# Changing a minibinder against adenylyl-sulfate kinase

The target is bacterial adenylyl-sulfate kinase: MTAAQHPTVWLTGLSGAGKTSIALALAQALKAQGCAVALLDGDQLRHGLNRDLGFTPQDRHENIRRTAEVARLMNAAGLTVIAAFISPYRADRAMAADIIGAAHFIEVHVSTPLAVCEARDPKGLYARARAGQLAQFTGISAPYEAPLAAALTLETGTLALDESVERLCRHLQQRL

The starting binder is: GIKFPFDPEVLKWVKKNGRDIVKALEPEGRREFLERLLAYVRKIDDPNAKKLKEEFEEFLKELLKEVKEEEKQ

The predicted pose of the binder on its target:
């Protein structure tokens, strides 16, 4: 299989794992290389395209399906896509890969452990989830199904941000 | 040949939500995205999808016109 020139880098992992920070830094690095880049962030899309969706398994499924269809369009337009989504279910990520196409889809597990994500708690969401103020919160009251065979695992509990981005950039270059 | 990537139901969804899809991009990238996507659609050579290709191309031209008009305001 020949790797696509304009892929989708799909970052999956717990809230607070570093997905957004990695996505922003990778986007900057790729733009500096002359790449056309689109960043699709789960929290941001819930203020637009996905504003009608909650956090039930059915709503999470639809969130991922819509995002995958958008990523396919953007890849077809010659954009490299960076998708930053918790995307907790393996079946949903497999569906996204099917929609986007295997030649374009790069699953990246941002594997920061729950304890580290909760200690960071950058948006105060874990504290609210533990207090019972947020239902269906991934890692607390809803499951996270780690990838079984991600293209790349970033152990961000111990990796610095710039090391994470360097590994992503190297992976993308070696694909070509 | 390049095959058309959508069945009719997916295209309907894209047409219904196209403005929100464009808004997922920063304003600076919206025209370029649509121009690139239109160029891609024009390259589709799929005899089983001629009508769908034409429908999608027309829709993208409409969106591109809207984005260009918004840039002037």
């Amino acid at each position: 299989m020949t790797a696509a020139q304009h892929p989708t880098v799909w970052l999956t992992g717990l809230s607070g794992a570093g997905k957004t920070s990695i996505a922003l830094a990778l986007a900057q690095a790729l733009k500096a290389q002359g790449c056309a880049v689109a960043l699709l962030d789960g929290d941001q899309l819930r203020h637009g395209l996905n504003r009608d969706l909650g956090f039930t398994p059915q709503d999470r499924h639809e969130n991922i399906r819509r995002t995958a269809e958008v990523a396919r369009l953007m890849n077809a337009a010659g954009l490299t896509v960076i998708a930053a989504f918790i995307s907790p279910y393996r079946a949903d990520r497999a569906m996204a890969a099917d929609i986007i196409g295997a030649a374009h889809f790069i699953e990246v597990h941002v594997s920061t452990p729950l304890a580290v994500c909760e200690a960071r708690d950058p948006k105060g969401l874990y504290a609210r989830a533990r207090a019972g103020q947020l239902a269906q919160f991934t890692g607390i009251s809803a499951p996270y199904e780690a990838p079984l065979a991600a293209a790349l695992t970033l152990e961000t509990g111990t990796l610095a941000l710039d090391e994470s981005v360097e590994r992503l950039c190297r992976h993308l270059q070696q694909r070509l | 040949g390049i095959k058309f990537p959508f069945d009719p139901e997916v295209l309907k969804w894209v047409k219904k939500n196209g403005r929100d899809i464009v808004k997922a991009l920063e304003p600076e990238g919206r025209r370029e995205f649509l121009e690139r996507l239109l160029a891609y659609v024009r390259k589709i050579d799929d005899p089983n999808a001629k009508k769908l290709k034409e429908e999608f191309e027309e829709f993208l031209k409409e969106l591109l016109k809207e984005v260009k008009e918004e840039e002037k305001q």

All structures and binding effects here come from computation rather than measurement.

## Mutant 1: V10Q/G29Q

What is the predicted consequence of V10Q/G29Q for binding? It is greatly reduced.

In the binder's first helix, Val10 packs against target Glu69, whereas Gln10 only grazes target Arg72. In the second helix, Gly29 has no steady contact, but Gln29 hydrogen-bonds to the backbone of target Val37. Binder Trp13 gains contact with target Glu69, while Trp13 and Asn17 lose target Leu49, and binder Leu25 loses target Ala38. The binder seems to shift, though this pair cannot show which change is responsible.

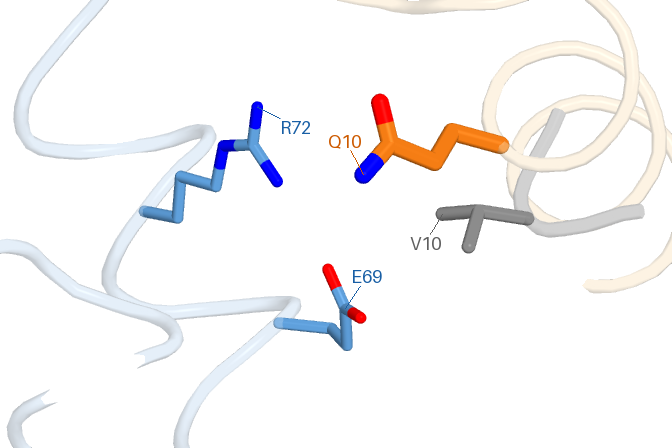
V10Q near target Glu69 and Arg72, with the old side chain in gray, the new one in orange and target residues in blue. Throughout, dashed lines are the polar contacts of just the one model drawn; the text goes by what most predictions agree on, which may be fewer bonds.

## Mutant 2: V10A

Suppose V10A were present. Would the binder be expected to do worse? Yes, it would.

Alanine keeps only one carbon of valine's branched side chain and no longer reaches target Glu69. Losing that small patch of packing probably explains the decline.

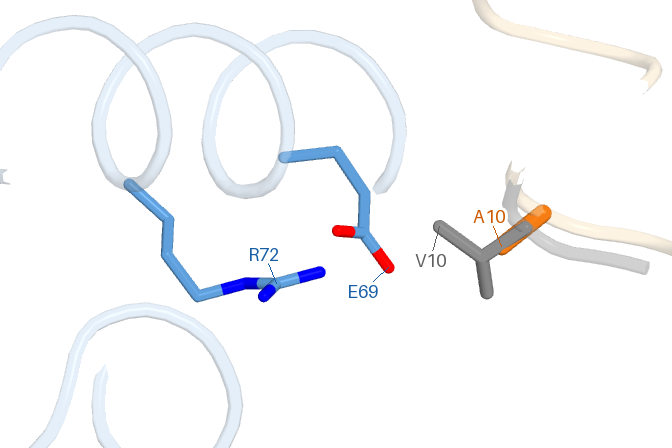
V10A with target Glu69 and Arg72.

## Mutant 3: P27K/E32N

Does P27K/E32N retain less predicted affinity than the working design? No, it holds more, and both changes are carried forward.

Both sit in the binder's second helix. Position 27 has no steady target contact as proline or lysine. Glu32 has none either, and Asn32 merely brushes target Ala36. These contacts do not explain the gain. The pair makes the binder's net charge more positive, which might matter, but neither change can be credited alone.

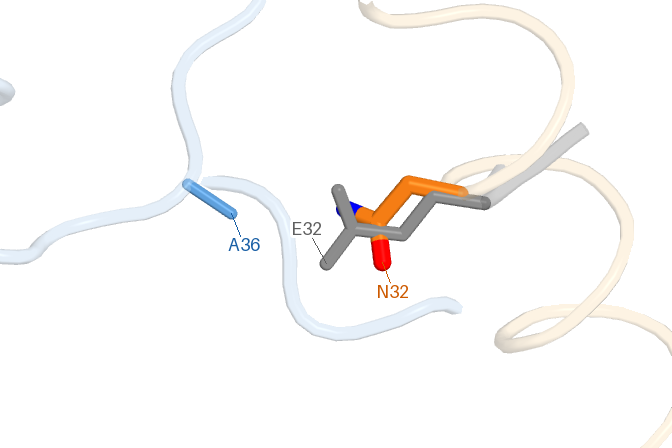
E32N beside target Ala36.

## Mutant 4: I21R/F33N

Compared with the working design, does I21R/F33N improve predicted binding? No, it declines sharply, and the binder cannot be placed reliably.

Ile21, in the first helix, lies against target Leu49 and Val70. Phe33, in the second, covers target Met74, Ala77 and Leu79. Charged arginine and polar asparagine are poor partners for such nonpolar surfaces, so either change could be damaging.

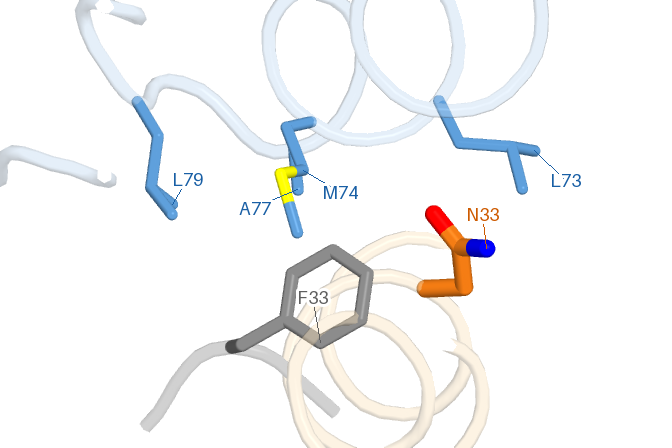
F33N laid onto the earlier design's pose, with target Leu73, Met74, Ala77 and Leu79.

## Mutant 5: N17I

Does N17I make this a weaker binder in the model? Yes, much weaker, with no trustworthy bound arrangement.

Asn17, in the first helix, rests against target Leu49. Isoleucine might seem a natural partner for leucine, but it branches close to the backbone and may not fit where asparagine does. Without a dependable structure, that remains an inference.

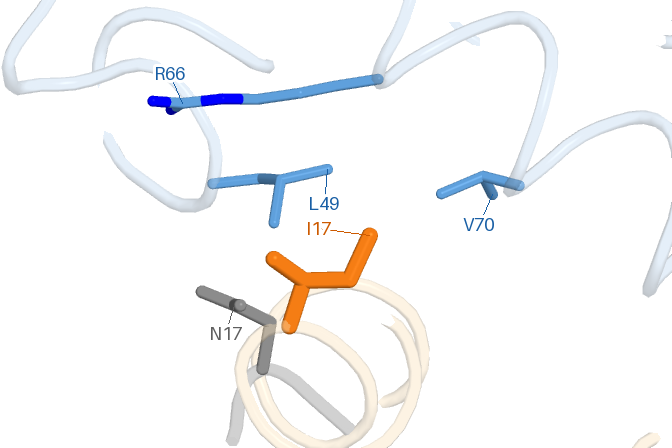
N17I laid onto the earlier design's pose, with target Leu49, Arg66 and Val70.

## Mutant 6: F56M

What does F56M do to computed binding? It reduces it.

Phe56 reaches from the binder's third helix to target Leu73. Methionine is also hydrophobic, but slimmer and more flexible, and it makes no steady contact. A broad, rigid ring appears better able to span this gap.

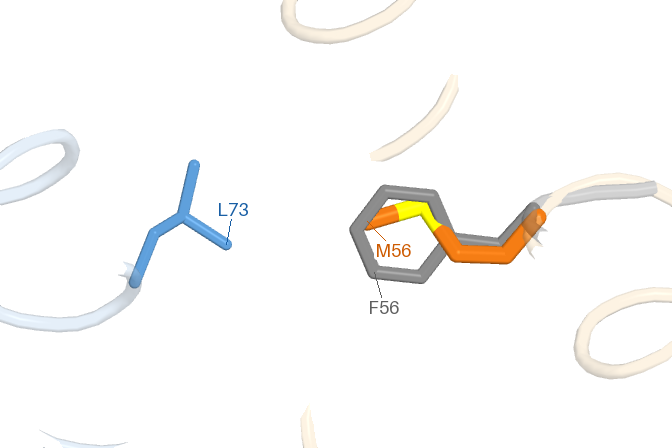
F56M beside target Leu73.

## Mutant 7: G29Q

With G29Q alone, would the working design become a poorer binder? Yes, it is predicted to be far poorer.

Gln29 again hydrogen-bonds to the backbone of target Val37, where glycine has no steady contact, so the new contact does not explain the loss. Perhaps the second helix needs the room glycine leaves. This change could be enough to account for the V10Q/G29Q result.

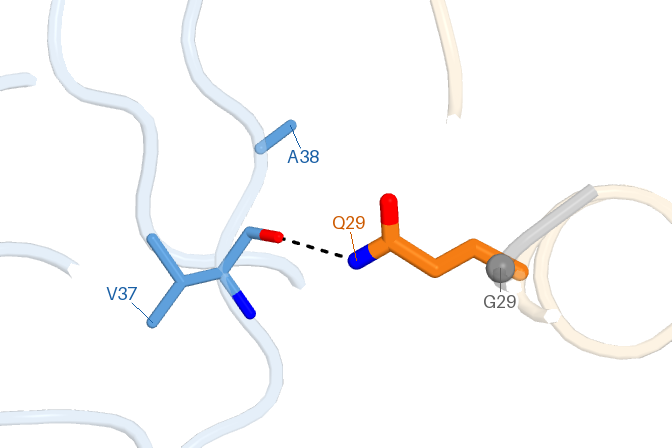
G29Q with target Val37 and Ala38.

## Mutant 8: F6D

Is less affinity expected with F6D? Yes, the binder is predicted to retain less.

Phe6, in the loop before the first helix, packs against target Arg72 and Leu73. Aspartate could in principle pair with the arginine, but it makes no steady contact, and binder Pro5 also loses its backbone hydrogen bond to Arg72. The ring probably helps hold this loop against the target.

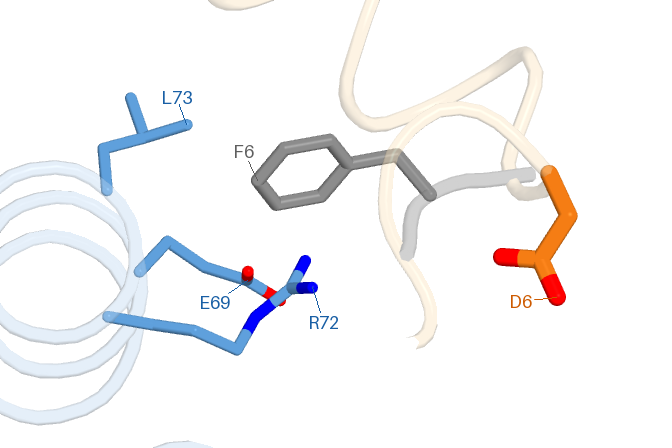
F6D with target Glu69, Arg72 and Leu73.

## Mutant 9: N17E/E26N

Does N17E/E26N improve on the working design? No, predicted binding falls steeply, and the binder's placement becomes uncertain.

Glu17 introduces a longer, charged side chain where asparagine meets target Leu49. Glu26, in the loop between the first two helices, only skims target Lys31, but asparagine removes any charge attraction there. Position 17 is the likelier culprit given N17I, although the pair cannot settle this.

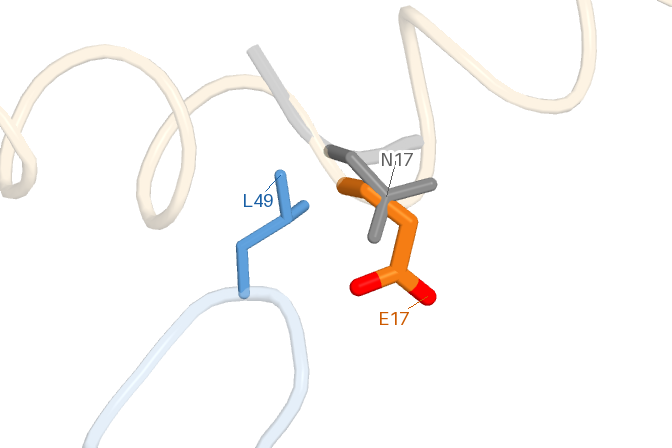
N17E near target Leu49.

## Mutant 10: F33Y

Would F33Y weaken the binder? Yes, it is predicted to be much weaker.

Tyr33 touches the same target residues as Phe33, namely Met74, Ala77 and Leu79, so the contacts alone give no explanation. The only chemical difference is a hydroxyl group, which may crowd this nonpolar site or be buried without a hydrogen-bond partner.

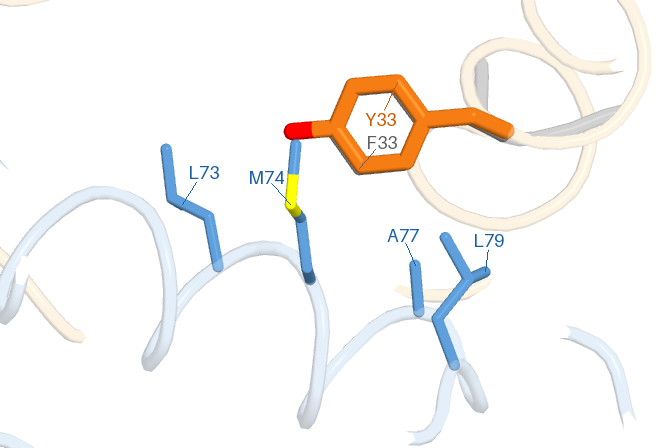
F33Y among target Leu73, Met74, Ala77 and Leu79.

## Mutant 11: A24Q/P47E

How does A24Q/P47E affect predicted binding? It reduces it greatly, leaving no convincing model of the complex.

Ala24, late in the first helix, lightly touches target Leu39, Leu40 and Leu45, where a larger, polar glutamine may not fit. Pro47 lies in a loop with no steady target contact, though replacing it could loosen the binder's fold. The two effects cannot be separated.

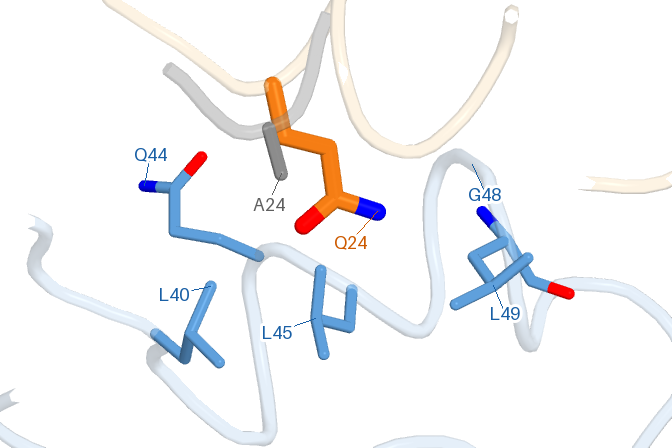
A24Q laid onto the earlier design's pose, with target Leu40, Gln44, Leu45, Gly48 and Leu49.

## Mutant 12: I21Q

Suppose the binder carried I21Q. Would it be poorer? Yes, far poorer by prediction, with no reliable position on the target.

Glutamine puts a polar amide where Ile21 meets target Leu49 and Val70. This time position 21 changes alone and gains no charge, which suggests that the site needs hydrophobic packing and that neutrality is not enough.

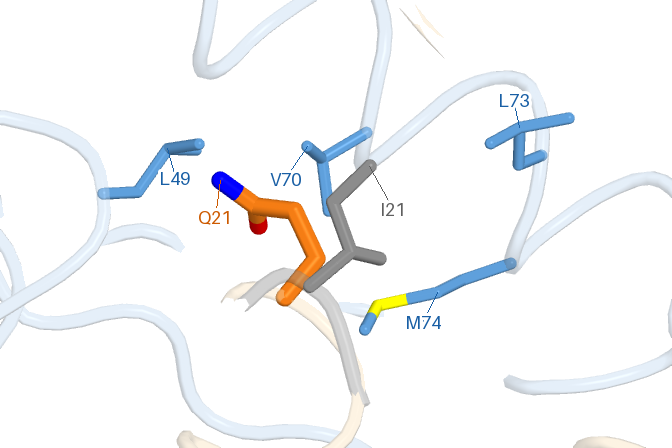
I21Q laid onto the earlier design's pose, with target Leu49, Val70, Leu73 and Met74.

## Mutant 13: V10E

Does V10E leave the binder with less computed affinity? Yes, with much less.

Where valine packs against target Glu69, Glu10 brings a second negative charge close to it. Binder Trp13 also loses contact with target Val70. Repulsion probably disturbs the first helix, which would explain why this costs more than trimming to alanine.

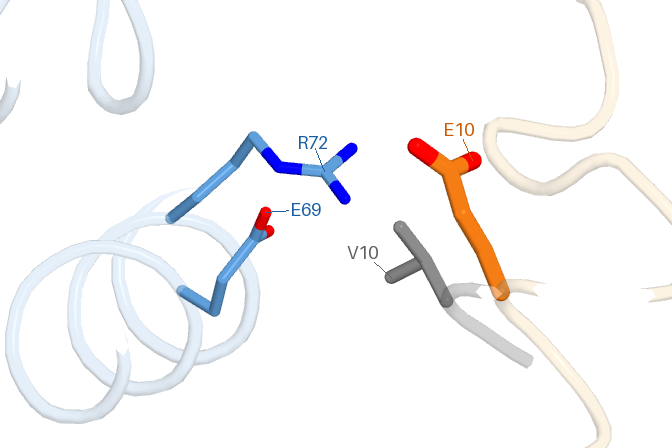
V10E with target Glu69 and Arg72.

## Mutant 14: F33L

Is modelled binding improved by F33L? No, it declines markedly.

Leu33 still touches target Met74 and Leu79 but loses Ala77. Leucine keeps the site hydrophobic, yet apparently cannot fill it as a flat ring does. Taken with the tyrosine result, this points to a strict shape requirement.

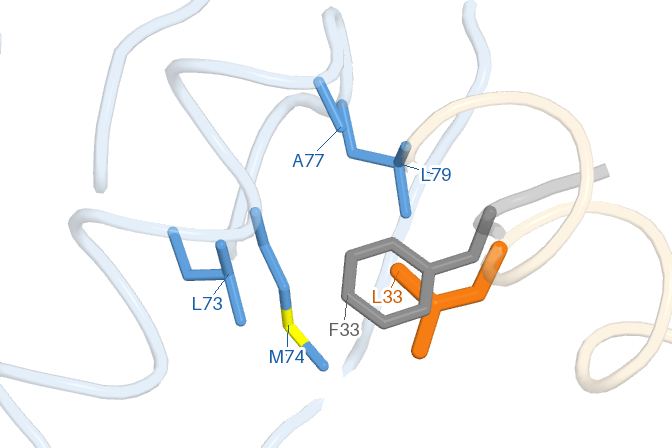
F33L among target Leu73, Met74, Ala77 and Leu79.

## Mutant 15: F6L/F33Y

Does F6L/F33Y make for a weaker binder? Yes, the prediction is for a much weaker one.

Leu6 keeps phenylalanine's contact with target Leu73 but loses Arg72. Tyr33 again touches target Met74, Ala77 and Leu79. Since F33Y causes a large drop by itself, this mutant says little about the cost of leucine at position 6.

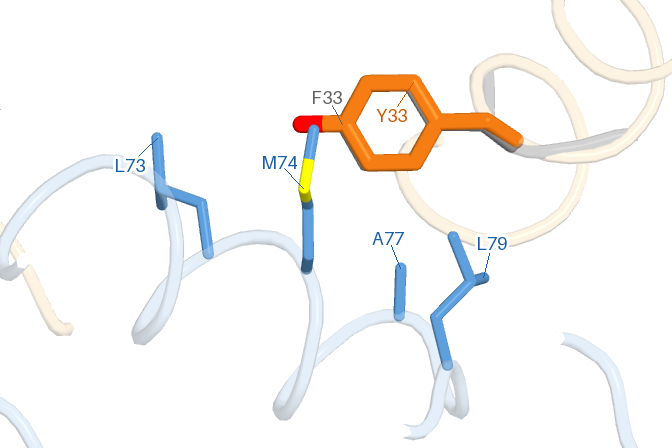
F33Y, from the double mutant, with target Leu73, Met74, Ala77 and Leu79.

## Mutant 16: F56W

What is the expected consequence of F56W? Binding is enhanced, and the change joins the working design.

Trp56 packs against target Leu73, just as Phe56 does. Its larger double ring plausibly covers the leucine more fully. That reading agrees with F56M, where a slimmer side chain loses the contact.

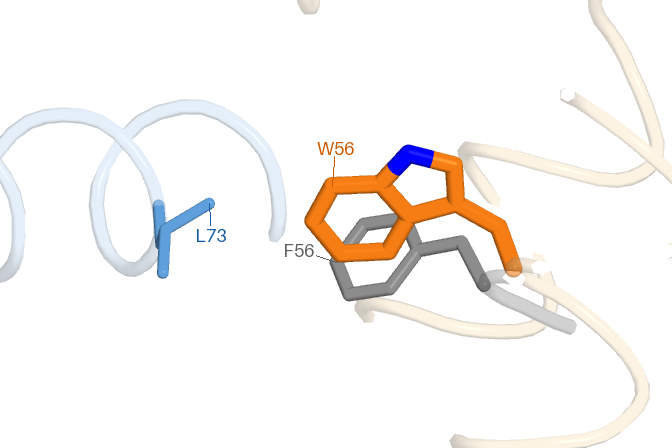
F56W beside target Leu73.

## Mutant 17: F33L

Suppose F33L were present alongside Trp56. Would predicted binding be poorer? Yes, far poorer.

In the working design, Phe33 now touches target Leu73 as well as Met74, Ala77 and Leu79. Leucine keeps only Met74 and Leu79. Binder Asp20 picks up target Gly48, and binder Arg36 picks up target Leu79, but these additions do not appear to compensate for the missing ring.

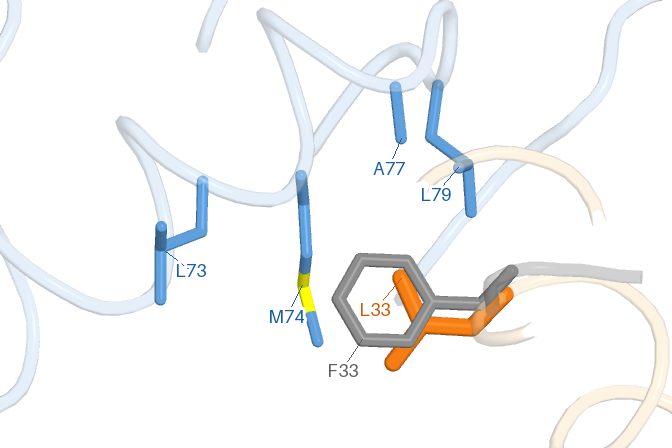
F33L in the Trp56 design, with target Leu73, Met74, Ala77 and Leu79.

## Mutant 18: V10Q

Does V10Q on its own retain less predicted affinity than the working design? No, it retains about the same, and Val10 stays.

Valine by now only grazes target Glu69 and Arg72, while Gln10 hydrogen-bonds to Glu69. A neutral amide can donate a hydrogen bond where glutamate's charge is repelled, though this brings no net gain. The result points further toward G29Q as the problem in the first mutant, with the caveat that the surrounding design has changed.

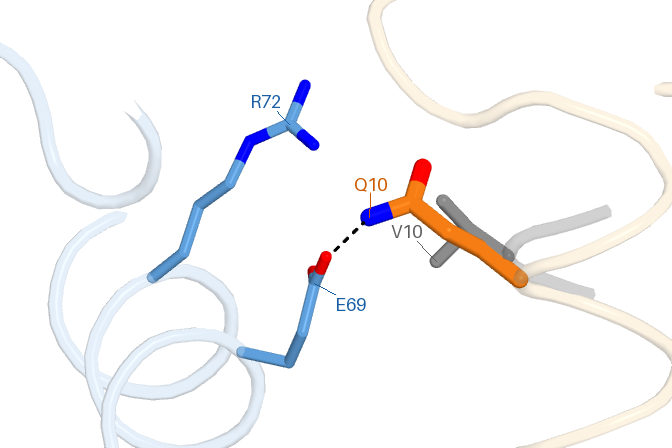
V10Q with target Glu69 and Arg72.

## The resulting design

The best design carries P27K/E32N/F56W. It is predicted to bind far better than the starting binder, with a confidently modelled interface.

Its sequence is: GIKFPFDPEVLKWVKKNGRDIVKALEKEGRRNFLERLLAYVRKIDDPNAKKLKEEWEEFLKELLKEVKEEEKQ

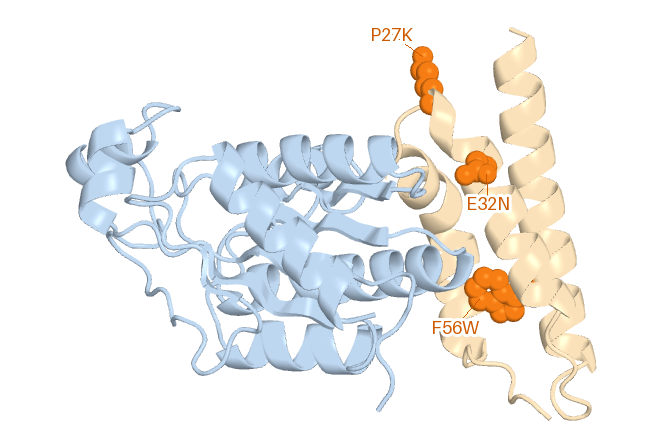
The whole final complex, with the target in pale blue, the binder in pale orange and the side chains that differ from the start as orange spheres.

## What the predictions favor for this target

The predictions favor closely fitted nonpolar side chains over target Leu49, Val70, Leu73, Met74, Ala77 and Leu79. Binder position 33 wants phenylalanine, with both tyrosine and leucine far worse. Position 21 favors hydrophobic isoleucine. Aromatic rings suit target Leu73: tryptophan does best of the residues tried at 56, and Phe6 also covers target Arg72, supporting the backbone hydrogen bond from Pro5.

Compact residues are favored at Asn17 and Gly29, and possibly at Ala24. Position 10 accepts valine or glutamine. Lys27 and Asn32 help as a pair, for unclear reasons.

Other contacts persist but are never tested by substitution. Binder Trp13 lies across target Leu49, Arg66, Glu69 and Val70, and binder Asp20 forms a salt bridge with target Arg51. Binder Leu25 meets target Ala38 and Met74, while binder Arg36, Leu37 and Tyr40 cover target Ala76 and Ala77.

The predictions argue against a negative charge beside target Glu69, polar groups on the hydrophobic patches, and smaller replacements for the rings at 6, 33 and 56. They also give no reason to trade a snug fit for an extra hydrogen bond.